# Designing a minibinder for a bacterial CULT domain-containing protein

Target sequence: MESVITNFRPPGQETGIACKSGLDRKPDGHVKQKSSPEATPNQPPALLCRQCLAFITRPGERIAVNGAHHHTFANPHGIVFEIGCFQQAPGCAAAGTPTDEFTWFAGYNWRIAICANCLTHMGWLFTAAGGGSRFYGLILDNLVESAAGFEKK

Starting binder: NEEAARRRRFRQLRRVFDALRYSSQARFSDERILEELAQVMERFVDDPEERREMLAVFERELAQ

Modelled complex:
Amino acid sequence: MESVITNFRPPGQETGIACKSGLDRKPDGHVKQKSSPEATPNQPPALLCRQCLAFITRPGERIAVNGAHHHTFANPHGIVFEIGCFQQAPGCAAAGTPTDEFTWFAGYNWRIAICANCLTHMGWLFTAAGGGSRFYGLILDNLVESAAGFEKK
Amino acid sequence: NEEAARRRRFRQLRRVFDALRYSSQARFSDERILEELAQVMERFVDDPEERREMLAVFERELAQ
Repeated sequence: MESVITNFRPPGQETGIACKSGLDRKPDGHVKQKSSPEATPNQPPALLCRQCLAFITRPGERIAVNGAHHHTFANPHGIVFEIGCFQQAPGCAAAGTPTDEFTWFAGYNWRIAICANCLTHMGWLFTAAGGGSRFYGLILDNLVESAAGFEKK
Repeated sequence: NEEAARRRRFRQLRRVFDALRYSSQARFSDERILEELAQVMERFVDDPEERREMLAVFERELAQ
């Protein structure tokens, strides 16, 4: 049984066509509509290492694996991680030999991923055992967003 | 200065050591932790004596 990578859809999307109707589930006496979120061109900035602010990846690299971008997993030591899945993370270096021990994503080996600048543990690089696909599971608490236009190689 | 740079590299390598020891998805043996750490050191620490000295510190910490 292998993990499935798909395009990311942000949480909270509704099946009803999101329009200005914005009627909330809370009947506060007035439709608060959530005025439809104005389609502003305000894009989230780059995602940086929390420790050193080096560039790690960008929101456009988000993907879904097994139907979700965000996953909660515990490791064998009982530490719980909230991770996000990304197609690429240019600011990371992978370390170690790939292994499938306790992999959270069936069909994928993993290696730890560290910040290439300061070596903070950023998450894991997952590579398909048969080759051909890979993605990063990044610890969301170790990423911070920067203002738009901040990018660092 | 070089002494400050050595302290910085040690702090950085400790992050990797802690990740291998506590934050990985597997329970690595002490030997495996040291092997993986040595590989990272080769990429990020040029001086072989510095690498040996740091590795000895982490090995002692594993032995407690």

Every structure and binding effect here is computed, so however plausible, none is a measurement.

## The helices and their connecting loop

Problem: What do Q12K in the binder's first helix and Q39E and F44Y in its second do?

Solution: The modelled interaction is essentially unchanged, so the starting design remains the parent. Lys12 keeps glutamine's contacts with target Cys118 and Leu119 and adds a hydrogen bond to the Asn117 backbone. Tyr44 meets target Leu119 as phenylalanine did, and position 39 stays unengaged.

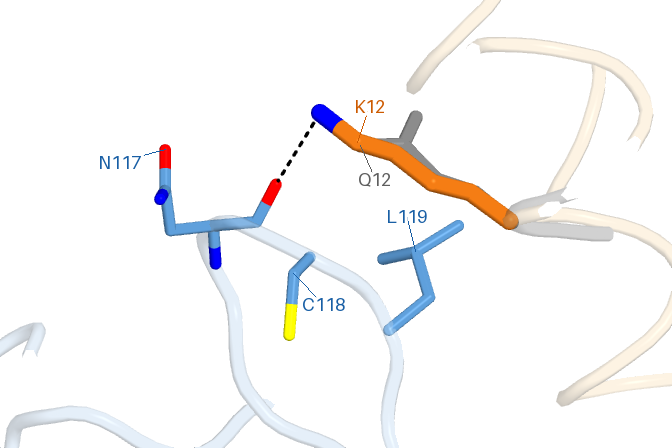
Q12K near target Asn117, Cys118 and Leu119, with the old side chain gray, the new one orange and target residues blue. The close-ups each come from a single predicted structure, whose polar contacts are dashed; the text follows the consensus of the predictions, so the two can differ.

Problem: How does the binder's loop respond to S23G and Q25L?

Solution: This variant is expected to be a stronger binder and becomes the parent. Leu25 gives up glutamine's hydrogen bond to the target's Trp104 backbone but stays among Trp104, Trp110, Trp124 and Phe126, an aromatic pocket that plausibly suits a hydrocarbon side chain. Gly23 trades serine's contact with target Phe81 for a backbone hydrogen bond to Trp124. Either edit could be responsible.

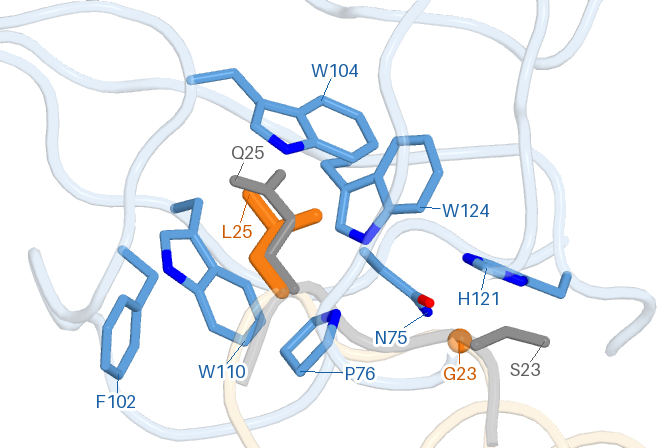
Q25L and S23G with target Trp104, Trp110 and Trp124.

Problem: What follows from Q12Y and L13F in the first helix, with F28M in the loop?

Solution: Predicted binding holds level, and the parent stays. Tyr12 additionally reaches target Gly16 and Ile17, while Phe13 engages Ile17 and Leu119. But the binder moves, Met28 loses phenylalanine's contact with target Trp110, and Leu20 leaves target Ile112. Gains and losses may cancel.

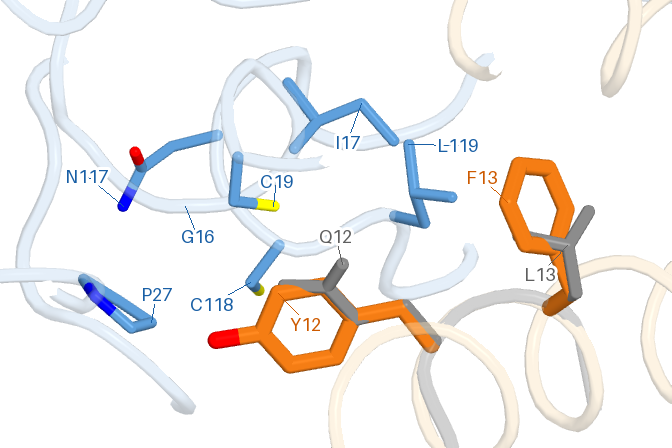
Q12Y and L13F near target Gly16, Ile17 and Leu119, with the old binder overlaid on the new pose.

Problem: What about A19L and Y22F in the first helix, plus R43L in the second?

Solution: The combination is computed to be highly unfavorable and is discarded. Leu19 still meets target His121, but position 22 loses its backbone hydrogen bond to target Asn75, and Leu43 cannot replace arginine's bond to the Ala94 backbone. Binder Arg15 also loses contact with target Leu119 and Thr120, perhaps because the bulkier Leu19 nudges the helix.

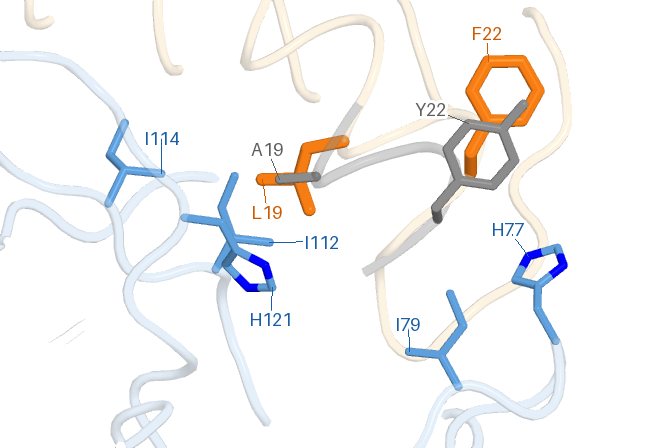
A19L and Y22F near target His77, Ile79 and His121.

## The loop and the aromatic pocket

Problem: How do the neighboring loop edits L25F and A26R fare?

Solution: The modelled interaction gets much weaker, so neither is kept. Phe25 adds target Phe102 and Thr103 to leucine's contacts, and Arg26 forms a salt bridge with Glu101, which alanine simply touched. Binder Glu36 loses a hydrogen bond to target Thr97, but the contacts hardly explain so large a drop.

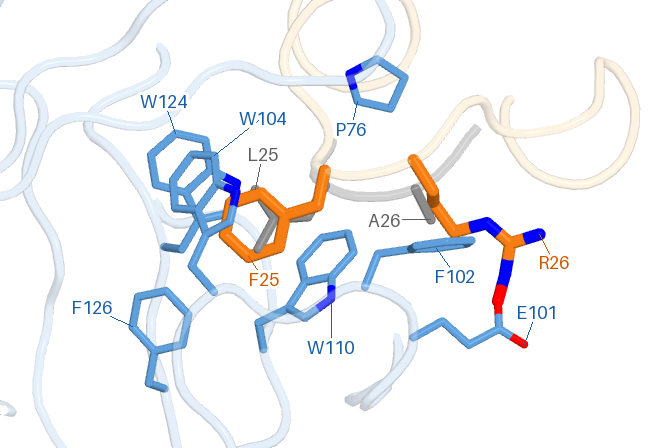
L25F and A26R among target Glu101, Phe102, Trp104, Trp110 and Trp124.

Problem: What happens with L25D and F28Y, both in the loop?

Solution: A far weaker binder is expected, and the parent stands. The variant cannot be placed reliably, so its contacts are unknown. Burying a carboxylate where leucine lay among aromatic rings would be costly, though Tyr28, replacing a contact with target Trp110, may contribute.

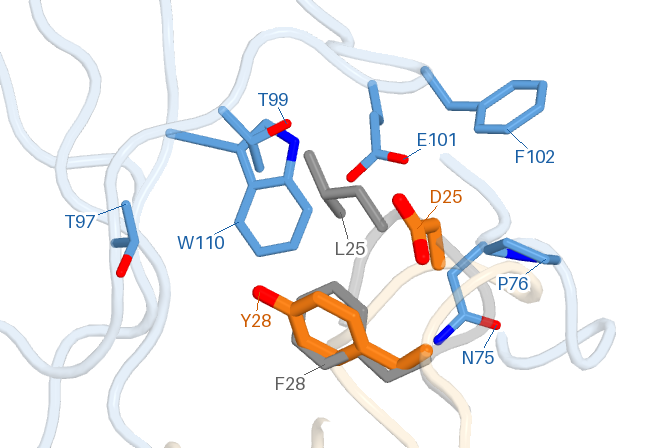
L25D and F28Y near target Glu101, Phe102 and Trp110, with the variant overlaid on the parent's pose.

## The helices along Leu119 and His121

Problem: What comes of Q12E, F28L and E36N, spanning both helices and the loop?

Solution: These edits are computed to be favorable, giving a new parent. Glu12 retains target Cys118 and Leu119, Leu28 only grazes Trp110, and Asn36 keeps Gly96 but loses the hydrogen bonding to Thr97. The binder resettles, bringing Leu25 against target Thr103 and Val40 against Ala95. That new fit may explain the gain, which cannot be assigned to one edit.

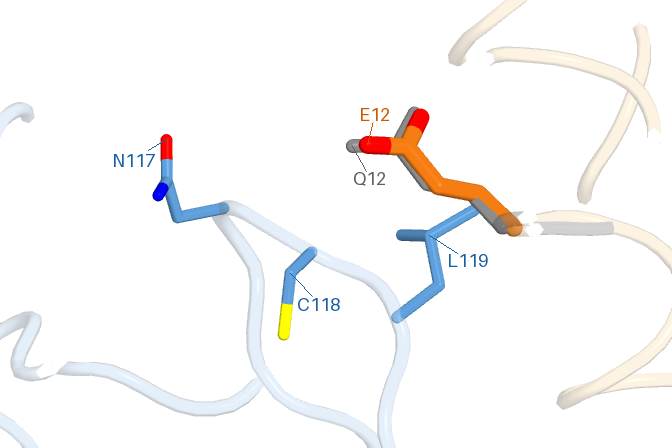
Q12E beside target Asn117, Cys118 and Leu119.

Problem: What is the effect of E12L and F44M, one in each helix?

Solution: The pair is computed to be about neutral and is not adopted. Leu12 touches the same residues as glutamate, so charge seems dispensable there. Met44 keeps target Leu119 and adds Pro11, and Arg43 reaches target Phe8, but the repositioned binder loses its Thr103 and Ala95 contacts.

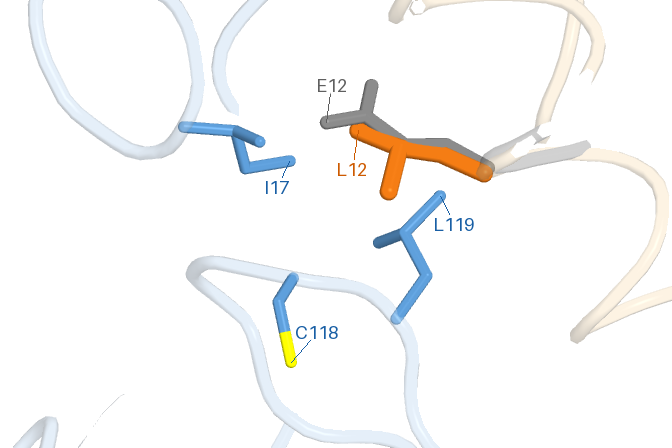
E12L near target Ile17, Cys118 and Leu119, with the old binder overlaid on the new pose.

Problem: How does the first helix take E12D, V16I and Y22F?

Solution: The modelled interaction weakens sharply, leaving the parent in place. The shorter Asp12 loses target Cys118, Ile16 keeps valine's contacts with Ile114 and Leu119, and Phe22 retains the backbone bond to Asn75. Aspartate's poor helix propensity, isoleucine's bulk or the missing tyrosine hydroxyl could each matter.

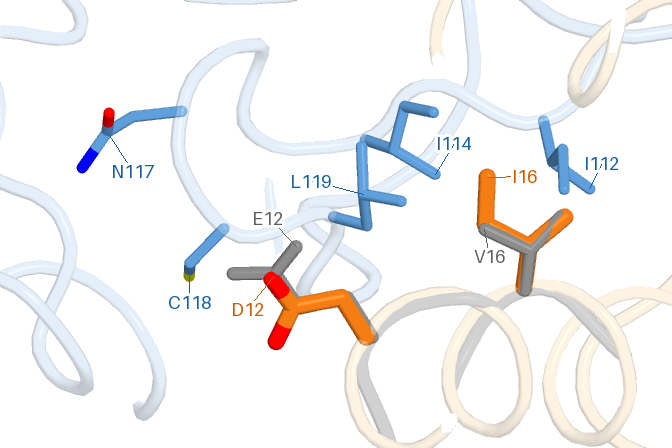
E12D and V16I near target Ile114, Cys118 and Leu119.

Problem: And A19V in the first helix, with R32K in the second?

Solution: This variant is expected to bind much more weakly and is dropped. Val19 adds target Ile112 to His121, but the binder shifts: Arg15 leaves target Leu119, Val16 leaves Ile114, and Gly23 loses its bond to Trp124. Position 32 only skims target Thr97 either way. As with leucine earlier, position 19 may lack room for more than alanine.

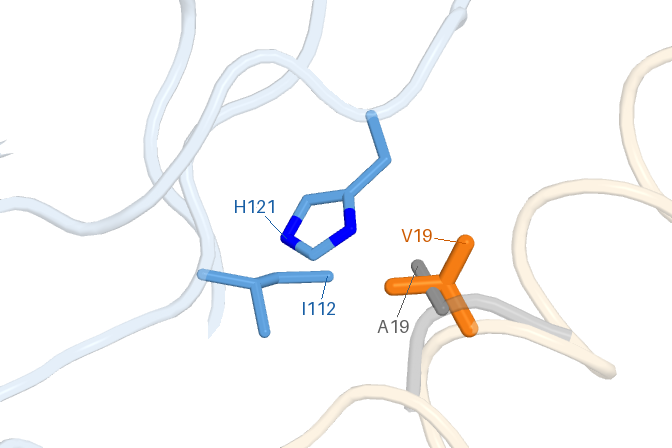
A19V beside target Ile112 and His121.

## Where the first helix meets the loop

Problem: What results from R15S in the first helix and L25F in the loop?

Solution: The edits are computed to be very unfavorable and are set aside. Short Ser15 loses arginine's hydrogen bond to the target's Cys118 backbone and most of its contact with Leu119. Phe25 stays in the aromatic pocket but loses Thr103. Its ring may fit poorly, though neither phenylalanine variant isolates it.

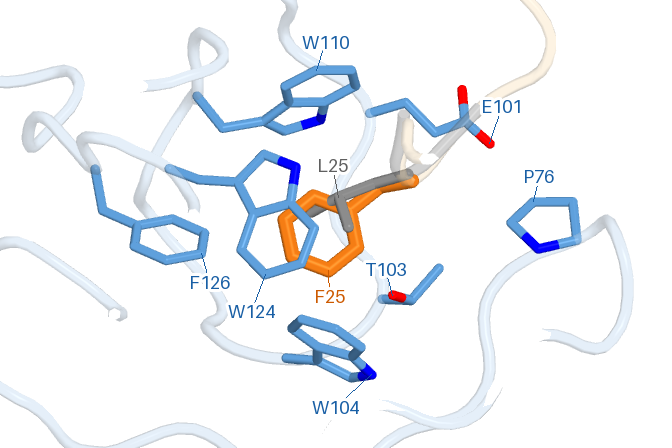
L25F among target Trp104, Trp110, Trp124 and Phe126.

Problem: What do Y22E, ending the first helix, and N36M, in the second, bring?

Solution: The modelled interaction gets far weaker, and the parent is retained. Glu22 preserves the backbone bond to target Asn75, and Met36 still touches Gly96. The binder moves and Leu25 loses target Thr103, but the contacts leave most of the decline unexplained.

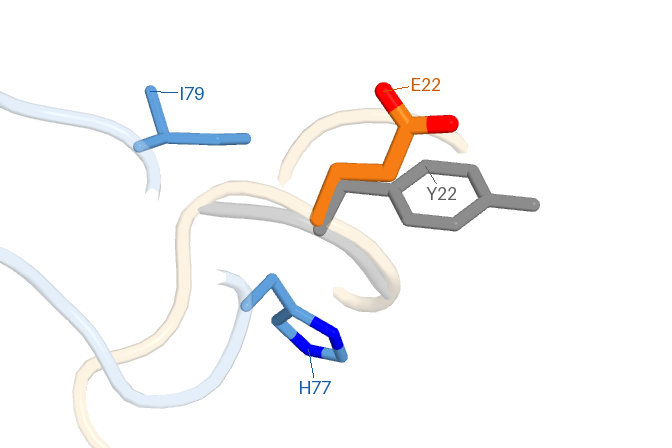
Y22E near target His77 and Ile79.

Problem: How does Y22Q fare alongside R32L in the second helix?

Solution: A weaker binder is expected, so the parent stays. Gln22 keeps the backbone bond to target Asn75, while Leu32 loses arginine's faint contact with Thr97. Tyrosine may offer something beyond its backbone bond, though these contacts do not show what.

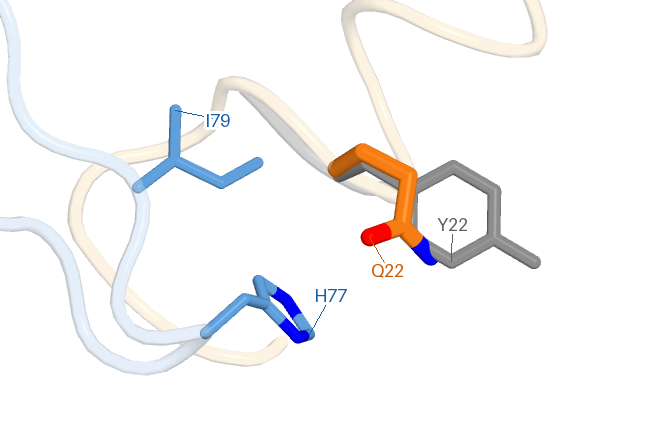
Y22Q near target His77 and Ile79.

Problem: What about R15V and R21Y in the first helix, with L25W in the loop?

Solution: The set is computed to be strongly unfavorable and is not kept. No dependable binding arrangement emerges. Valine cannot supply Arg15's side-chain hydrogen bond, and tryptophan may overfill the pocket. Arg21 bonded to target His77 through its backbone, so tyrosine's effect is unclear.

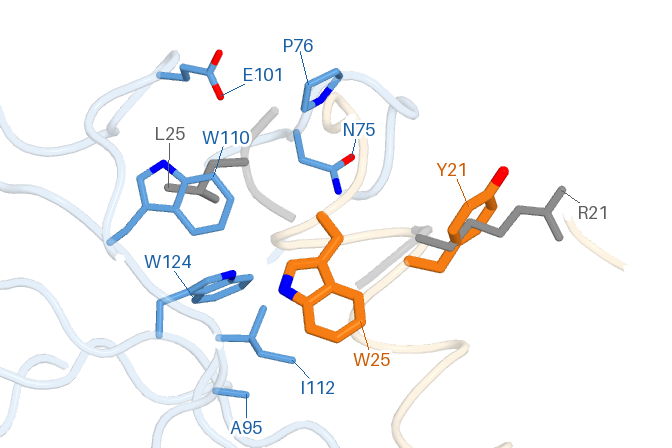
L25W and R21Y near target Asn75, Trp110 and Trp124, with the variant overlaid on the parent's pose.

Problem: Where do L20A and Y22F in the first helix and R32M in the second lead?

Solution: The modelled interaction becomes much weaker, and the parent stands. Ala20 scarcely reaches target Ile112, plausibly leaving a gap that leucine filled. Phe22 keeps its backbone bond and Met32 makes no lasting contact, while the second helix slips off target Ala95 and Gly96.

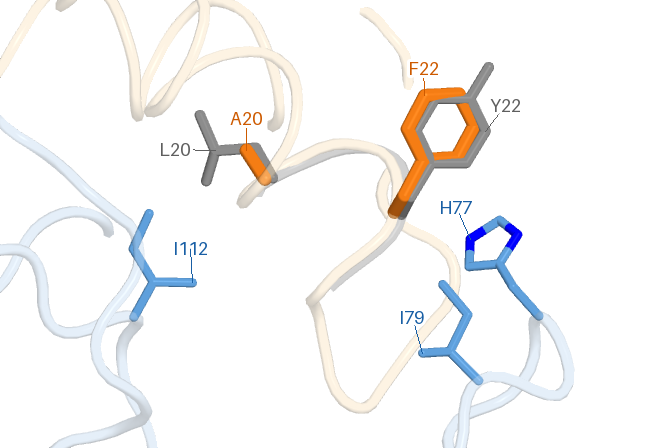
Y22F and L20A near target His77, Ile79 and Ile112.

## The second helix

Problem: What happens when L25A in the loop joins V40P and F44V in the second helix?

Solution: This variant is expected to be a weaker binder and is not adopted. Ala25 keeps target Trp104 and Trp110 but loses Thr103, Trp124 and Phe126, apparently underfilling the pocket. Pro40 and Val44 only brush target Ala95 and Leu119, where their predecessors sat snugly.

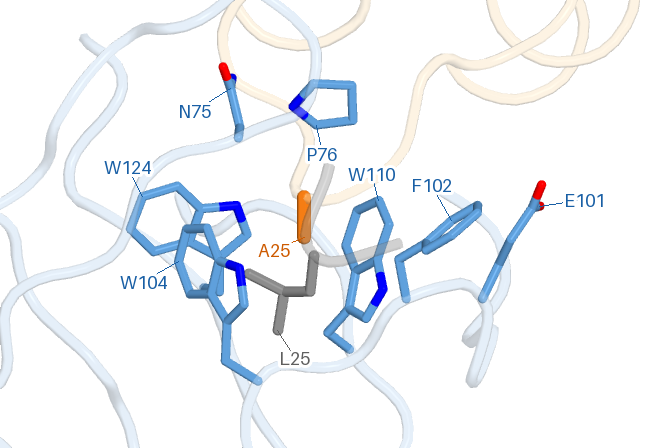
L25A near target Trp104, Trp110 and Trp124.

Problem: What do V40A and F44P do in that same helix?

Solution: They are computed to be highly unfavorable, so the parent remains. Ala40 loses target Ala95, Pro44 loses Leu119, and the binder shifts. Both edits remove hydrophobic surface, and proline, lacking a backbone NH, may also distort the helix.

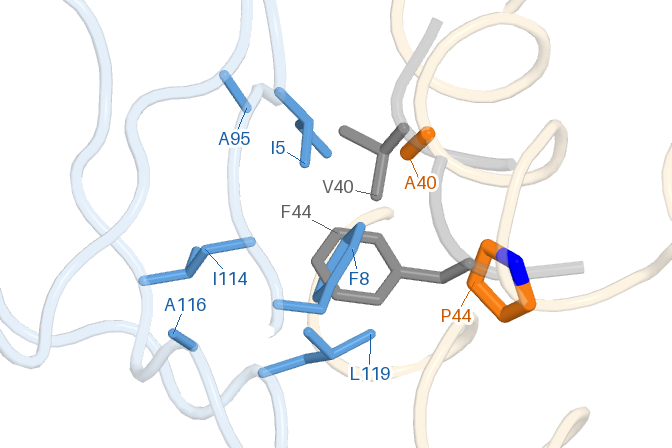
F44P and V40A near target Ala95, Ile114 and Leu119.

## What the target asks of a binder

The best design carries Q12E, S23G, Q25L, F28L and E36N. Its interface is confidently modelled, and it is expected to be a much stronger binder than the starting design.

Final binder: NEEAARRRRFRELRRVFDALRYGSLARLSDERILENLAQVMERFVDDPEERREMLAVFERELAQ

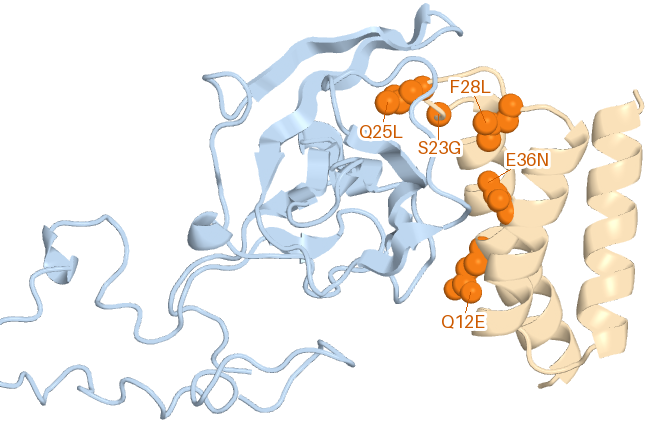
The final complex, with the target pale blue, the binder pale orange and side chains that differ from the start as orange spheres.

Because edits came in groups, each positional preference is an inference. The predictions favor a medium-sized aliphatic residue, leucine, at binder position 25, within the target's pocket of Trp104, Trp110, Trp124 and Phe126. Around it, they favor Gly23 and Tyr22, whose backbones bond to target Trp124 and Asn75.

Along the first helix, they favor Arg15 reaching the target's Cys118 backbone, Val16 against Ile114 and Leu119, small Ala19 against His121, and Leu20 against Ile112. Position 12 accepts varied longer side chains. On the second helix, they favor Val40 against target Ala95 and a sizeable hydrophobic residue at 44 against Leu119.

The predictions discourage aromatic, acidic or tiny residues at 25, enlarging Ala19, shortening Arg15 or Leu20, replacing Tyr22, and proline in the second helix. Extra contacts alone do not ensure stronger predicted binding.